# Swapping residues in an antibody against a GspH domain protein

The target is a bacterial general secretion pathway GspH domain-containing protein.

Target sequence: MTGIDRFICAAAQVQMCIENDSCYTASAWELNVPDFVVIDLDKKVVSTTKASGLNRSTTFTSVSKSNGTLFLQGVEAGRAFSFVIDEATGRMTVAVARDGITVNVFGACTATNI

Starting antibody Fv, numbered sequentially along each chain: VH: QVQLQQSDAELVKPGASVKISCKASGYTVTSPIMHWAKQKPEQGLEWIGYIMISTGNTKYNEKFKGKATLTADKSSSTAYMQLNSLTSEDSAVYFCKRFPGDHWGQGTTLTVSS VL: DIQMTQSPASLSVSVGETVTITCRASENIEQLMAWYQQKQGKSPQLLVYAITKLEDGVPSRFSGSGSGTQYSLKINSLQSEDFGSYYCQHTNYETGTFGGGTRLEIK

Predicted starting complex, target first:
């Protein structure tokens, strides 16, 4: 994926932790996590796929790269999120924080001609 | 396999209180959040509230505040719902449901009759 | 609080017909939509989750669709075992608002 400006990322494992309570492993839909997102580095946008019908899109507040790793930060609808993507492997980790809740997403990204 | 076993049907007089139980058993990945719902004959389902078994934290549908009290016994993996000041409007089948997943109790029929 | 308005309240139809049940949410509920089937005397059973995804074992004649505030459950070529009640639900870890239900009866 090195040098690619546009890619699709899939959620494989999702975990939610609730303030003053336990953590729960659940499906992406149960935690309101899209199964797929499209990242456009030129436009600095993360969006849901058209096929999902969710019509969600947001601009990253920060895009940076260090030693073959992409760091993408943003906020949406009361949620702060942070993506870490290894360009060589496409491995993705996302941390999401909102009022009283954290969500961890593990998955992978691949290049696309979307 | 997760199973939810609810207590037996109850026949009670107006003004009384009743306590319905929901015992979780079987293989589980995380501590459950237990939801409760009411279904009157020939009517739809109404969400009552939930309890987080591990902590005892609760949230109620406003319609049921003062009517229903949710408690739990973590050591026995059992959730309880107490219904107070019973009237004929409280006659219904009451279900417990576990989150995450689609796991329902069999229902407990409550009949409030003078 | 989110309100779920389900229609129709009842339907009388024949085996082989196509049925559409609708549910409107009072606000955008994203993918947090599920459909349940309930047979008389039984607890509800999940049919469709995340708007369009079929639960394991559910026949392909069932389909869900929708976005934003408008959602539908469609049953193609109705079979005799499909009669019963159907409910939409806005659901997540902390809420479970149901629609009013649709009773599907044999004509």
């Amino acid at each position: 994926m090195t040098g690619i400006d546009r890619f699709i990322c899939a959620a494989a494992q999702v975990q939610m932790c609730i303030e003053n309570d336990s953590c729960y492993t659940a499906s992406a839909w149960e935690l309101n996590v899209p199964d797929f997102v499209v990242i456009d580095l030129d436009k600095k946008v993360v969006s849901t796929t058209k096929a999902s019908g969710l019509n969600r899109s947001t601009t990253f507040t920060s895009v940076s790269k260090s030693n073959g790793t992409l760091f993408l930060q943003g906020v949406e609808a009361g949620r702060a999120f942070s993506f870490v993507i290894d360009e060589a492997t496409g491995r993705m980790t996302v941390a999401v924080a909102r009022d009283g809740i954290t969500v961890n997403v593990f998955g992978a990204c691949t290049a696309t001609n979307i | 396999q997760v199973q939810l076993q609810q207590s037996d049907a109850e026949l009670v007089k107006p003004g009384a209180s009743v306590k319905i139980s929901c015992k979780a058993s079987g293989y589980t990945v995380t501590s459950p959040i237990m939801h409760w719902a009411k279904q009157k004959p020939e009517q739809g389902l109404e969400w009552i509230g939930y309890i987080m078994i591990s902590t005892g934290n609760t949230k109620y549908n406003e319609k049921f505040k003062g009517k229903a009290t949710l408690t739990a016994d973590k050591s026995s993996s059992t959730a309880y719902m107490q219904l107070n000041s019973l009237t004929s409007e409280d006659s219904a089948v009451y279900f417990c449901k576990r989150f995450p997943g689609d796991h329902w109790g069999q229902g407990t029929t409550l009949t409030v009759s003078s | 609080d989110i309100q779920m308005t389900q229609s129709p309240a009842s339907l009388s139809v024949s085996v082989g017909e196509t049925v559409t049940i609708t549910c409107r949410a009072s606000e955008n509920i994203e993918q947090l939509m599920a459909w349940y089937q309930q047979k008389q005397g039984k607890s509800p059973q999940l049919l469709v989750y995340a708007i369009t995804k079929l639960e394991d074992g559910v026949p392909s004649r069932f389909s869900g669709s929708g976005s934003g505030t408008q959602y539908s459950l469609k049953i193609n070529s109705l079979q005799s075992e499909d009669f019963g009640s159907y409910y939409c639900q806005h659901t997540n870890y902390e809420t479970g608002t149901f629609g009013g239900g649709t009773r599907l009866e044999i004509k």

All structures and effects described here come from computation, not from experiment.

## VH Ser54→Tyr, VL Gln31→Tyr and VL Ala50→Leu

With these three swaps, the first candidate comes out far behind the starting design in the prediction. Originally, VH Ser54 hydrogen-bonds to the target's Asp21 and Ser22, while VL Gln31 and VL Ala50 rest against its Trp29. The bulkier replacements may not fit, but the candidate has no reliable pose to inspect, so the start is kept.

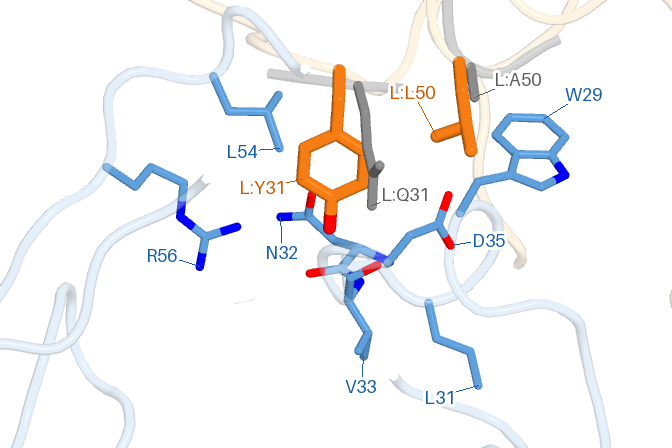
VL Gln31→Tyr and VL Ala50→Leu are overlaid on the earlier pose near target Trp29, Val33 and Leu54, with old side chains gray, new ones orange and target residues blue. Each close-up shows one of several predicted models, with close polar atoms joined by dashes; the text counts only contacts that most of the models share.

## VH Ser31→Asp, VH Pro32→Arg and VL Tyr93→Arg

This trio is expected to make a much weaker binder and is dropped. The two VH residues only graze the target's Tyr24, but VL Tyr93 lies on a hydrophobic patch formed by target Met16, Ile18 and Ile101. A charged arginine plausibly suits that patch poorly, though the new pose is too uncertain to confirm it.

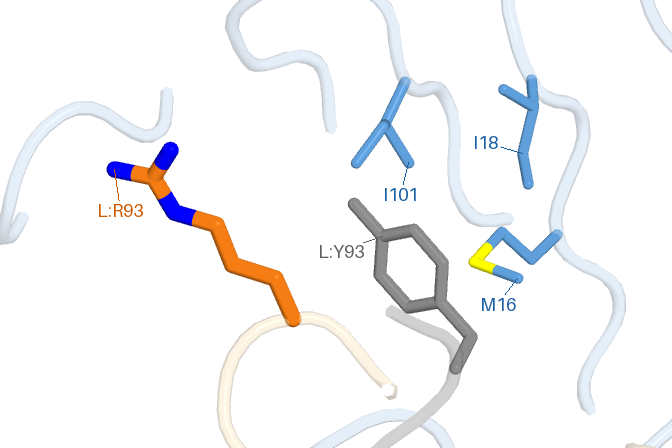
VL Tyr93→Arg is overlaid on the earlier pose beside target Met16, Ile18 and Ile101.

## VH Met34→Val

Valine at VH 34 leaves the prediction about level. Neither residue touches the target consistently, and an added contact between VL Gln31 and target Asn32 brings no clear benefit. The start remains the best design so far.

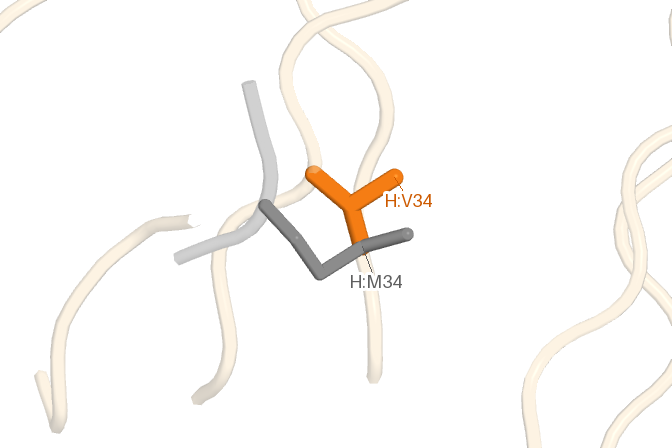
VH Met34→Val is shown with no target residue near enough to draw.

## VL Glu30→Asp, VL Thr91→Val and VL Tyr93→Ile

Together these swaps come out ahead in the prediction, giving a new best design so far. VL Asp30 keeps the hydrogen bond to target Asn32 and now nestles against it, although glutamate's salt bridge to target Arg56 is absent in this model. VL Val91 offers target Trp29 a methyl group where threonine had a hydroxyl. VL Ile93 stays on the hydrophobic patch, trading target Ile18 for Leu31.

Nearby, VL Gln31 gains a hydrogen bond to the backbone of target Trp29, and VL Leu32 reaches target Glu30. The light chain seems to sit more snugly, but this candidate alone cannot say which swap is responsible.

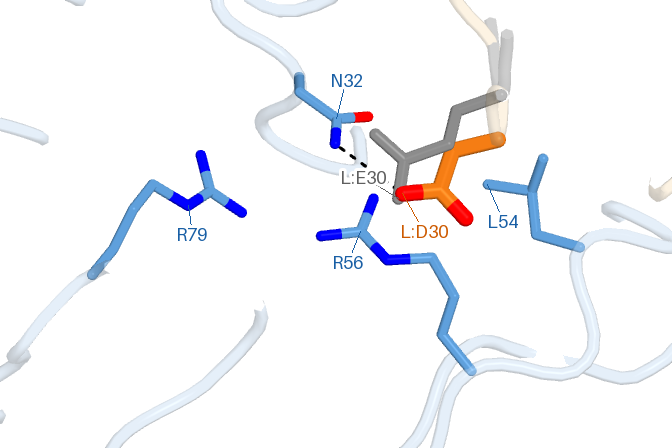
VL Glu30→Asp is shown among target Asn32, Leu54, Arg56 and Arg79.

## VL Ala50→Leu

Leucine at VL 50 falls far behind in the prediction and is discarded. It touches target Trp29 just as alanine does, but VL Gln31 loses both its packing and its backbone hydrogen bond there, and VL Asp30 no longer lies against target Asn32. The larger side chain probably props the neighboring loop away from the target.

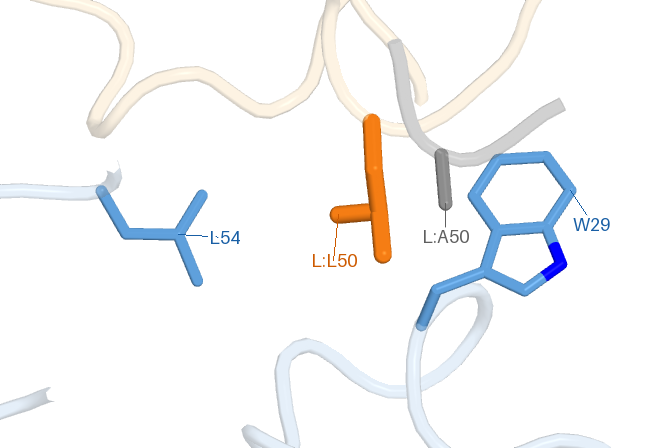
VL Ala50→Leu is shown beside target Trp29 and Leu54.

## VL Asp30→Glu

Returning VL 30 to glutamate is expected to weaken binding. The longer side chain keeps the hydrogen bond to target Asn32 and regains the salt bridge to target Arg56. However, it loses its packing on Asn32 and brings its negative charge close to target Glu76. Those costs apparently outweigh the bridge, so aspartate stays and likely accounts for some of the earlier gain.

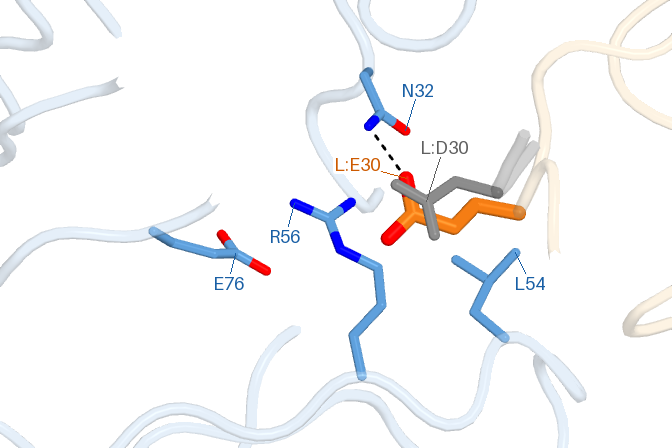
VL Asp30→Glu is shown with target Asn32, Leu54, Arg56 and Glu76.

## VL Val91→Tyr

With tyrosine at VL 91, the prediction is for a much weaker binder. The ring does meet target Trp29, but VL Asp30, Gln31 and Leu32 each lose a contact with the target. As at VL 50, extra bulk beside this tryptophan seems to displace the neighbors. Valine is retained.

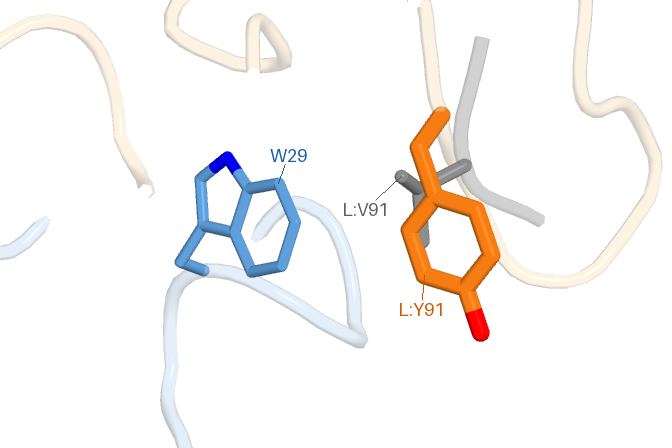
VL Val91→Tyr is shown next to target Trp29.

## VH Ser54→Met, VH Gly101→Pro, VL Asp30→Ser and VL Ile51→Met

These four swaps land far behind in the prediction and are not kept. No trustworthy pose emerges, so the earlier contacts are the only guide. Methionine cannot reproduce VH Ser54's hydrogen bonds to target Asp21 and Tyr24. Proline lacks the backbone NH with which VH Gly101 probably bonds to target Glu30, and serine may fall short of target Asn32. VL Ile51 has no steady contact to lose.

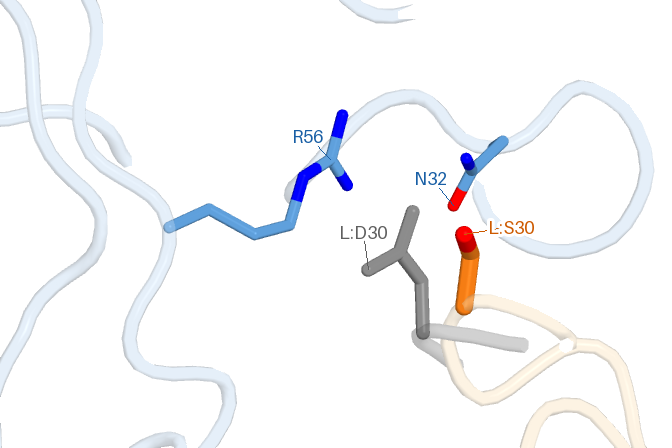
VL Asp30→Ser is overlaid on the earlier pose near target Asn32 and Arg56.

## VH Asn57→Lys

Lysine at VH 57 is expected to give a stronger binder. Asparagine only brushes target Asn20, whereas the long, positive lysine forms a salt bridge with target Asp99. The framework residue VH Lys74 also gains a hydrogen bond to the backbone of target Asn20. A little-used position appears to have become an anchor, and this is now the best design so far.

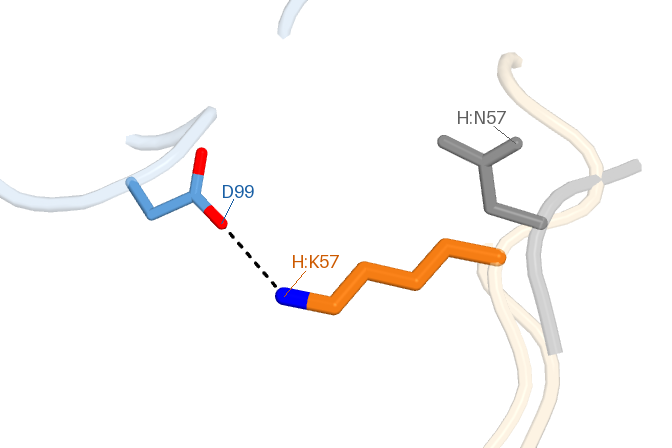
VH Asn57→Lys is shown with target Asp99, the old binder overlaid on the new pose.

## VH Thr55→Arg, VH Arg98→Trp and VL Leu32→Trp

The prediction puts this combination far behind, and it is set aside. VH Arg55 makes salt bridges to target Glu19 and Asp99, which threonine could not, while VH Trp98 loses a glancing contact with target Tyr24. VL Trp32 gives up leucine's contact with target Glu30. VL Asp30 and Gln31 also lose their hydrogen bonds to target Asn32 and Trp29, respectively. Light-chain crowding may outweigh the new bridges, though the swaps are not tested separately.

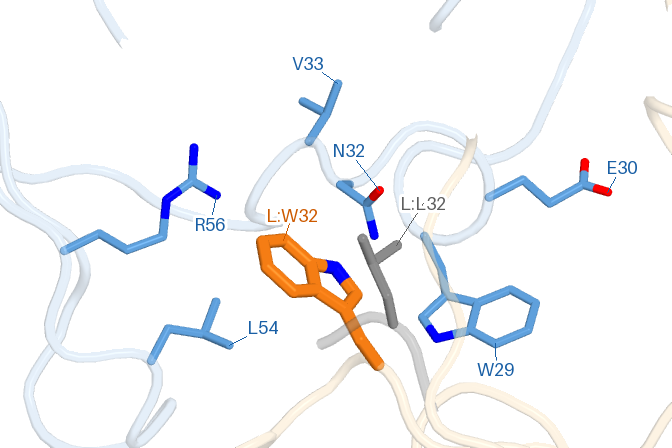
VL Leu32→Trp is shown among target Trp29, Glu30, Asn32 and Val33.

## VH Thr55→Ile, VH Lys57→Leu, VH Gly101→Phe and VL Tyr49→Phe

A weaker binder is expected from this set, so it is not adopted. VH Ile55 packs against target Asn20 and Asp21. VH Phe101 keeps its backbone bond to target Glu30 and adds contact with target Thr25, Ala26 and Ser27, while VL Phe49 stays on target Trp29. But VH Leu57 cannot pair with target Asp99, and VH Lys74's hydrogen bond disappears. The added packing seemingly fails to repay those losses.

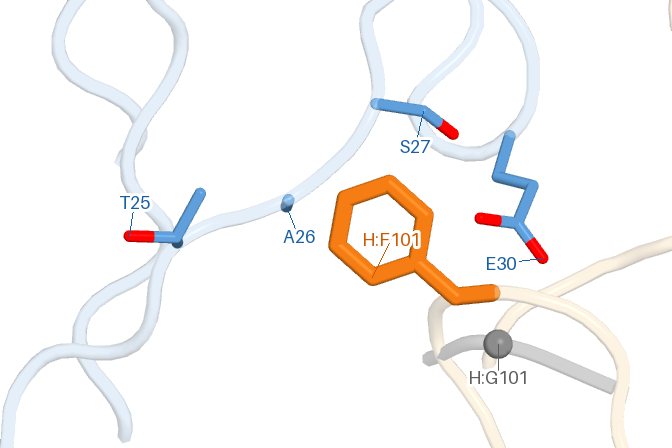
VH Gly101→Phe is shown with target Thr25, Ala26, Ser27 and Glu30.

## VH Ser54→Pro, VH Phe99→Leu and VH Gly101→Leu

This candidate trails far behind in the prediction and is rejected. In the best design so far, VH Ser54 hydrogen-bonds to the backbone of target Glu19, VH Phe99 covers target Met16, Glu30 and Leu31, and VH Gly101 bonds to that same glutamate. Losing the hydroxyl and the aromatic ring could each hurt, but the uncertain pose leaves the cause open.

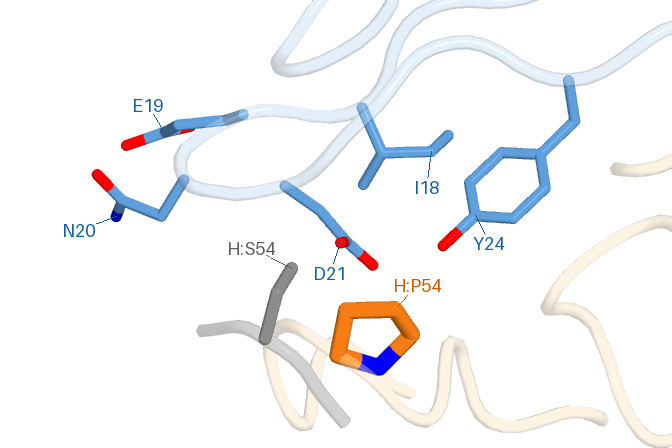
VH Ser54→Pro is overlaid near target Glu19, Asn20 and Asp21.

## VH Pro32→Ala, VL Asp30→Ser and VL Ala50→Leu

Binding is expected to be much weaker with these swaps, and none is carried forward. VH Ala32 skims the target much as proline does. VL Ser30 loses aspartate's contacts with target Asn32 and Arg56. With VL Leu50 against target Trp29, VL Gln31 again loses its hold on that residue, along with its bond to the backbone of target Val33. This echoes the effect of VL Ala50→Leu alone.

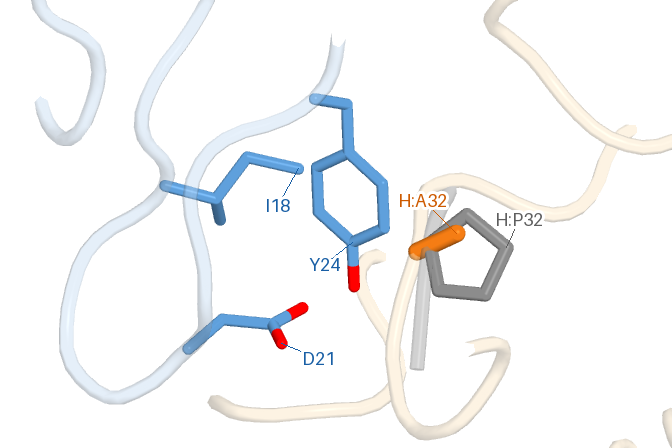
VH Pro32→Ala is shown near target Ile18, Asp21 and Tyr24.

## VH Thr30→Ile, VH Phe99→Lys, VH Pro100→Gly and VL Val91→Tyr

Here the candidate comes out far behind in the prediction, with no dependable pose, and is dropped. VH Thr30 normally rests on target Tyr24, and VH Phe99 and Pro100 both lie against target Met16. Lysine puts a charge on that greasy surface, and glycine probably loosens the loop. The set also includes VL Tyr91, which is costly by itself.

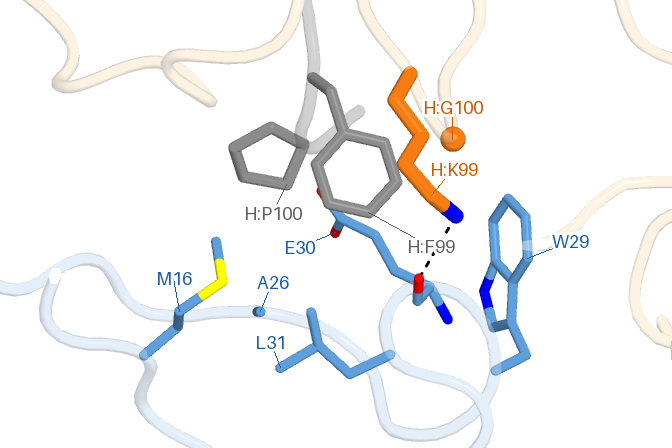
VH Phe99→Lys and VH Pro100→Gly are shown with target Met16, Ala26, Trp29, Glu30 and Leu31.

## VH Ser31→Leu, VH Met34→Val, VH Met52→Ile and VL Asn92→Ser

These four come out ahead in the prediction and become the best design so far. VH Leu31 and Val34 make no steady target contact, VH Ile52 touches target Ile101 more lightly than methionine did, and VL Ser92 just grazes target Glu30. Elsewhere, VH Pro100 gains contact with target Glu30, while VH Phe99 leaves target Met16. These small shifts do not explain the gain.

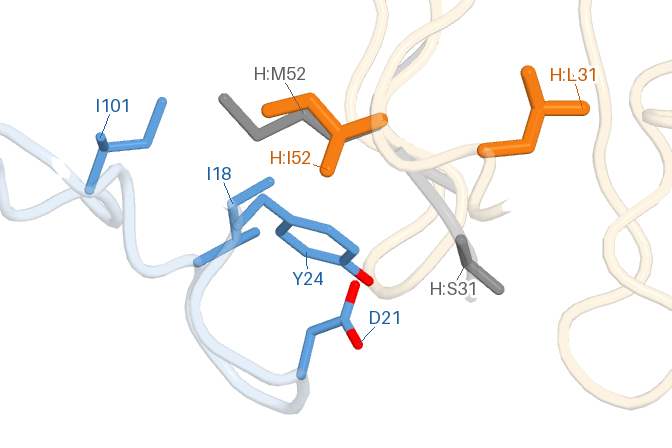
VH Met52→Ile and VH Ser31→Leu are shown with target Ile18, Asp21, Tyr24 and Ile101.

## VH Thr30→Leu, VL Tyr49→Phe, VL Ala50→Phe and VL Ile51→Phe

The expected result is a much weaker binder, so these swaps are left out. VH Leu30 still meets target Tyr24, VL Phe49 and Phe50 still meet target Trp29, and VL Phe51 has no lasting contact. VL Gln31 trades its backbone bond with target Trp29 for one with target Ser52, and VL Asp30 loses its packing on target Asn32. The pattern again suggests too much bulk at VL 50.

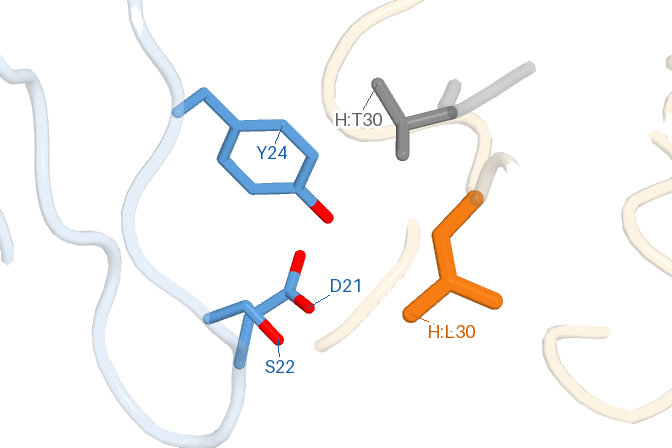
VH Thr30→Leu is shown beside target Asp21, Ser22 and Tyr24.

## VH Thr28→Asn, VH Val29→Ala and VL Met33→Leu

The prediction is essentially unchanged by these swaps. Neither VH position engages the target, and VL 33 only brushes target Trp29 with either side chain. VH Phe99 regains target Met16 as VH Pro100 loses target Glu30. The best design so far stands.

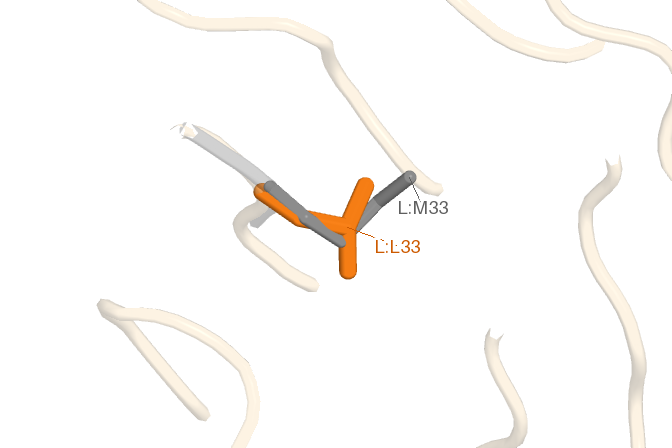
VL Met33→Leu is shown with no target residue near enough to draw.

## The best design and what this target wants

The overall best comes out far ahead of the start in the prediction, with a confidently modelled interface. It carries VH Ser31→Leu, Met34→Val, Met52→Ile and Asn57→Lys, plus VL Glu30→Asp, Thr91→Val, Asn92→Ser and Tyr93→Ile.

Final sequence: VH: QVQLQQSDAELVKPGASVKISCKASGYTVTLPIVHWAKQKPEQGLEWIGYIIISTGKTKYNEKFKGKATLTADKSSSTAYMQLNSLTSEDSAVYFCKRFPGDHWGQGTTLTVSS VL: DIQMTQSPASLSVSVGETVTITCRASENIDQLMAWYQQKQGKSPQLLVYAITKLEDGVPSRFSGSGSGTQYSLKINSLQSEDFGSYYCQHVSIETGTFGGGTRLEIK

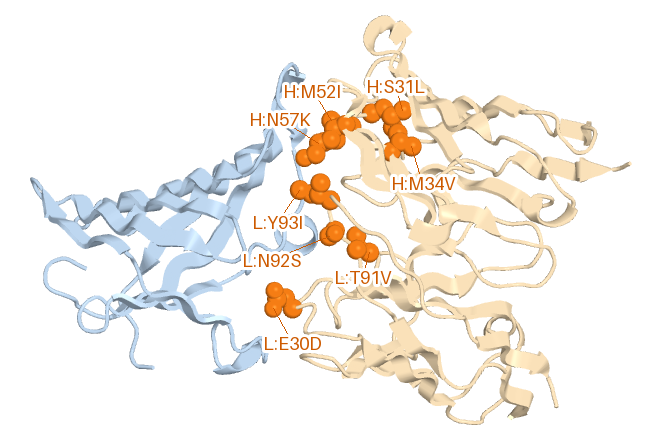
The final complex is shown with the target pale blue, the binder pale orange and side chains that differ from the start as orange spheres.

The predictions favor a close fit around the target's Trp29. VL Tyr49, a small Ala50 and a compact Val91 surround it, while VL Gln31 hydrogen-bonds to the target backbone. On the hydrophobic surface of target Met16, Ile18, Leu31 and Ile101, the best design keeps nonpolar residues: VH Ile33, Phe99 and Pro100, and VL Ile93.

Charges are favored where they meet a suitable partner. VH Lys57 pairs with target Asp99, and the short VL Asp30 bonds to target Asn32 and, in the final model, bridges to target Arg56. VL Lys53 and Glu94 pair with target Asp35 and Arg98, though neither is varied here. VH Ser54 and the backbone of VH Gly101 supply further hydrogen bonds, and every candidate that replaces them falls behind, always alongside other swaps.

Above all, the predictions argue against bulk at VL 50 and VL 91, and more tentatively at VL 32. They also disfavor a longer acid at VL 30 and, less certainly, charges on the hydrophobic patch. Against this target, a new contact seems worth little if it costs the light chain its fit around the target's Trp29.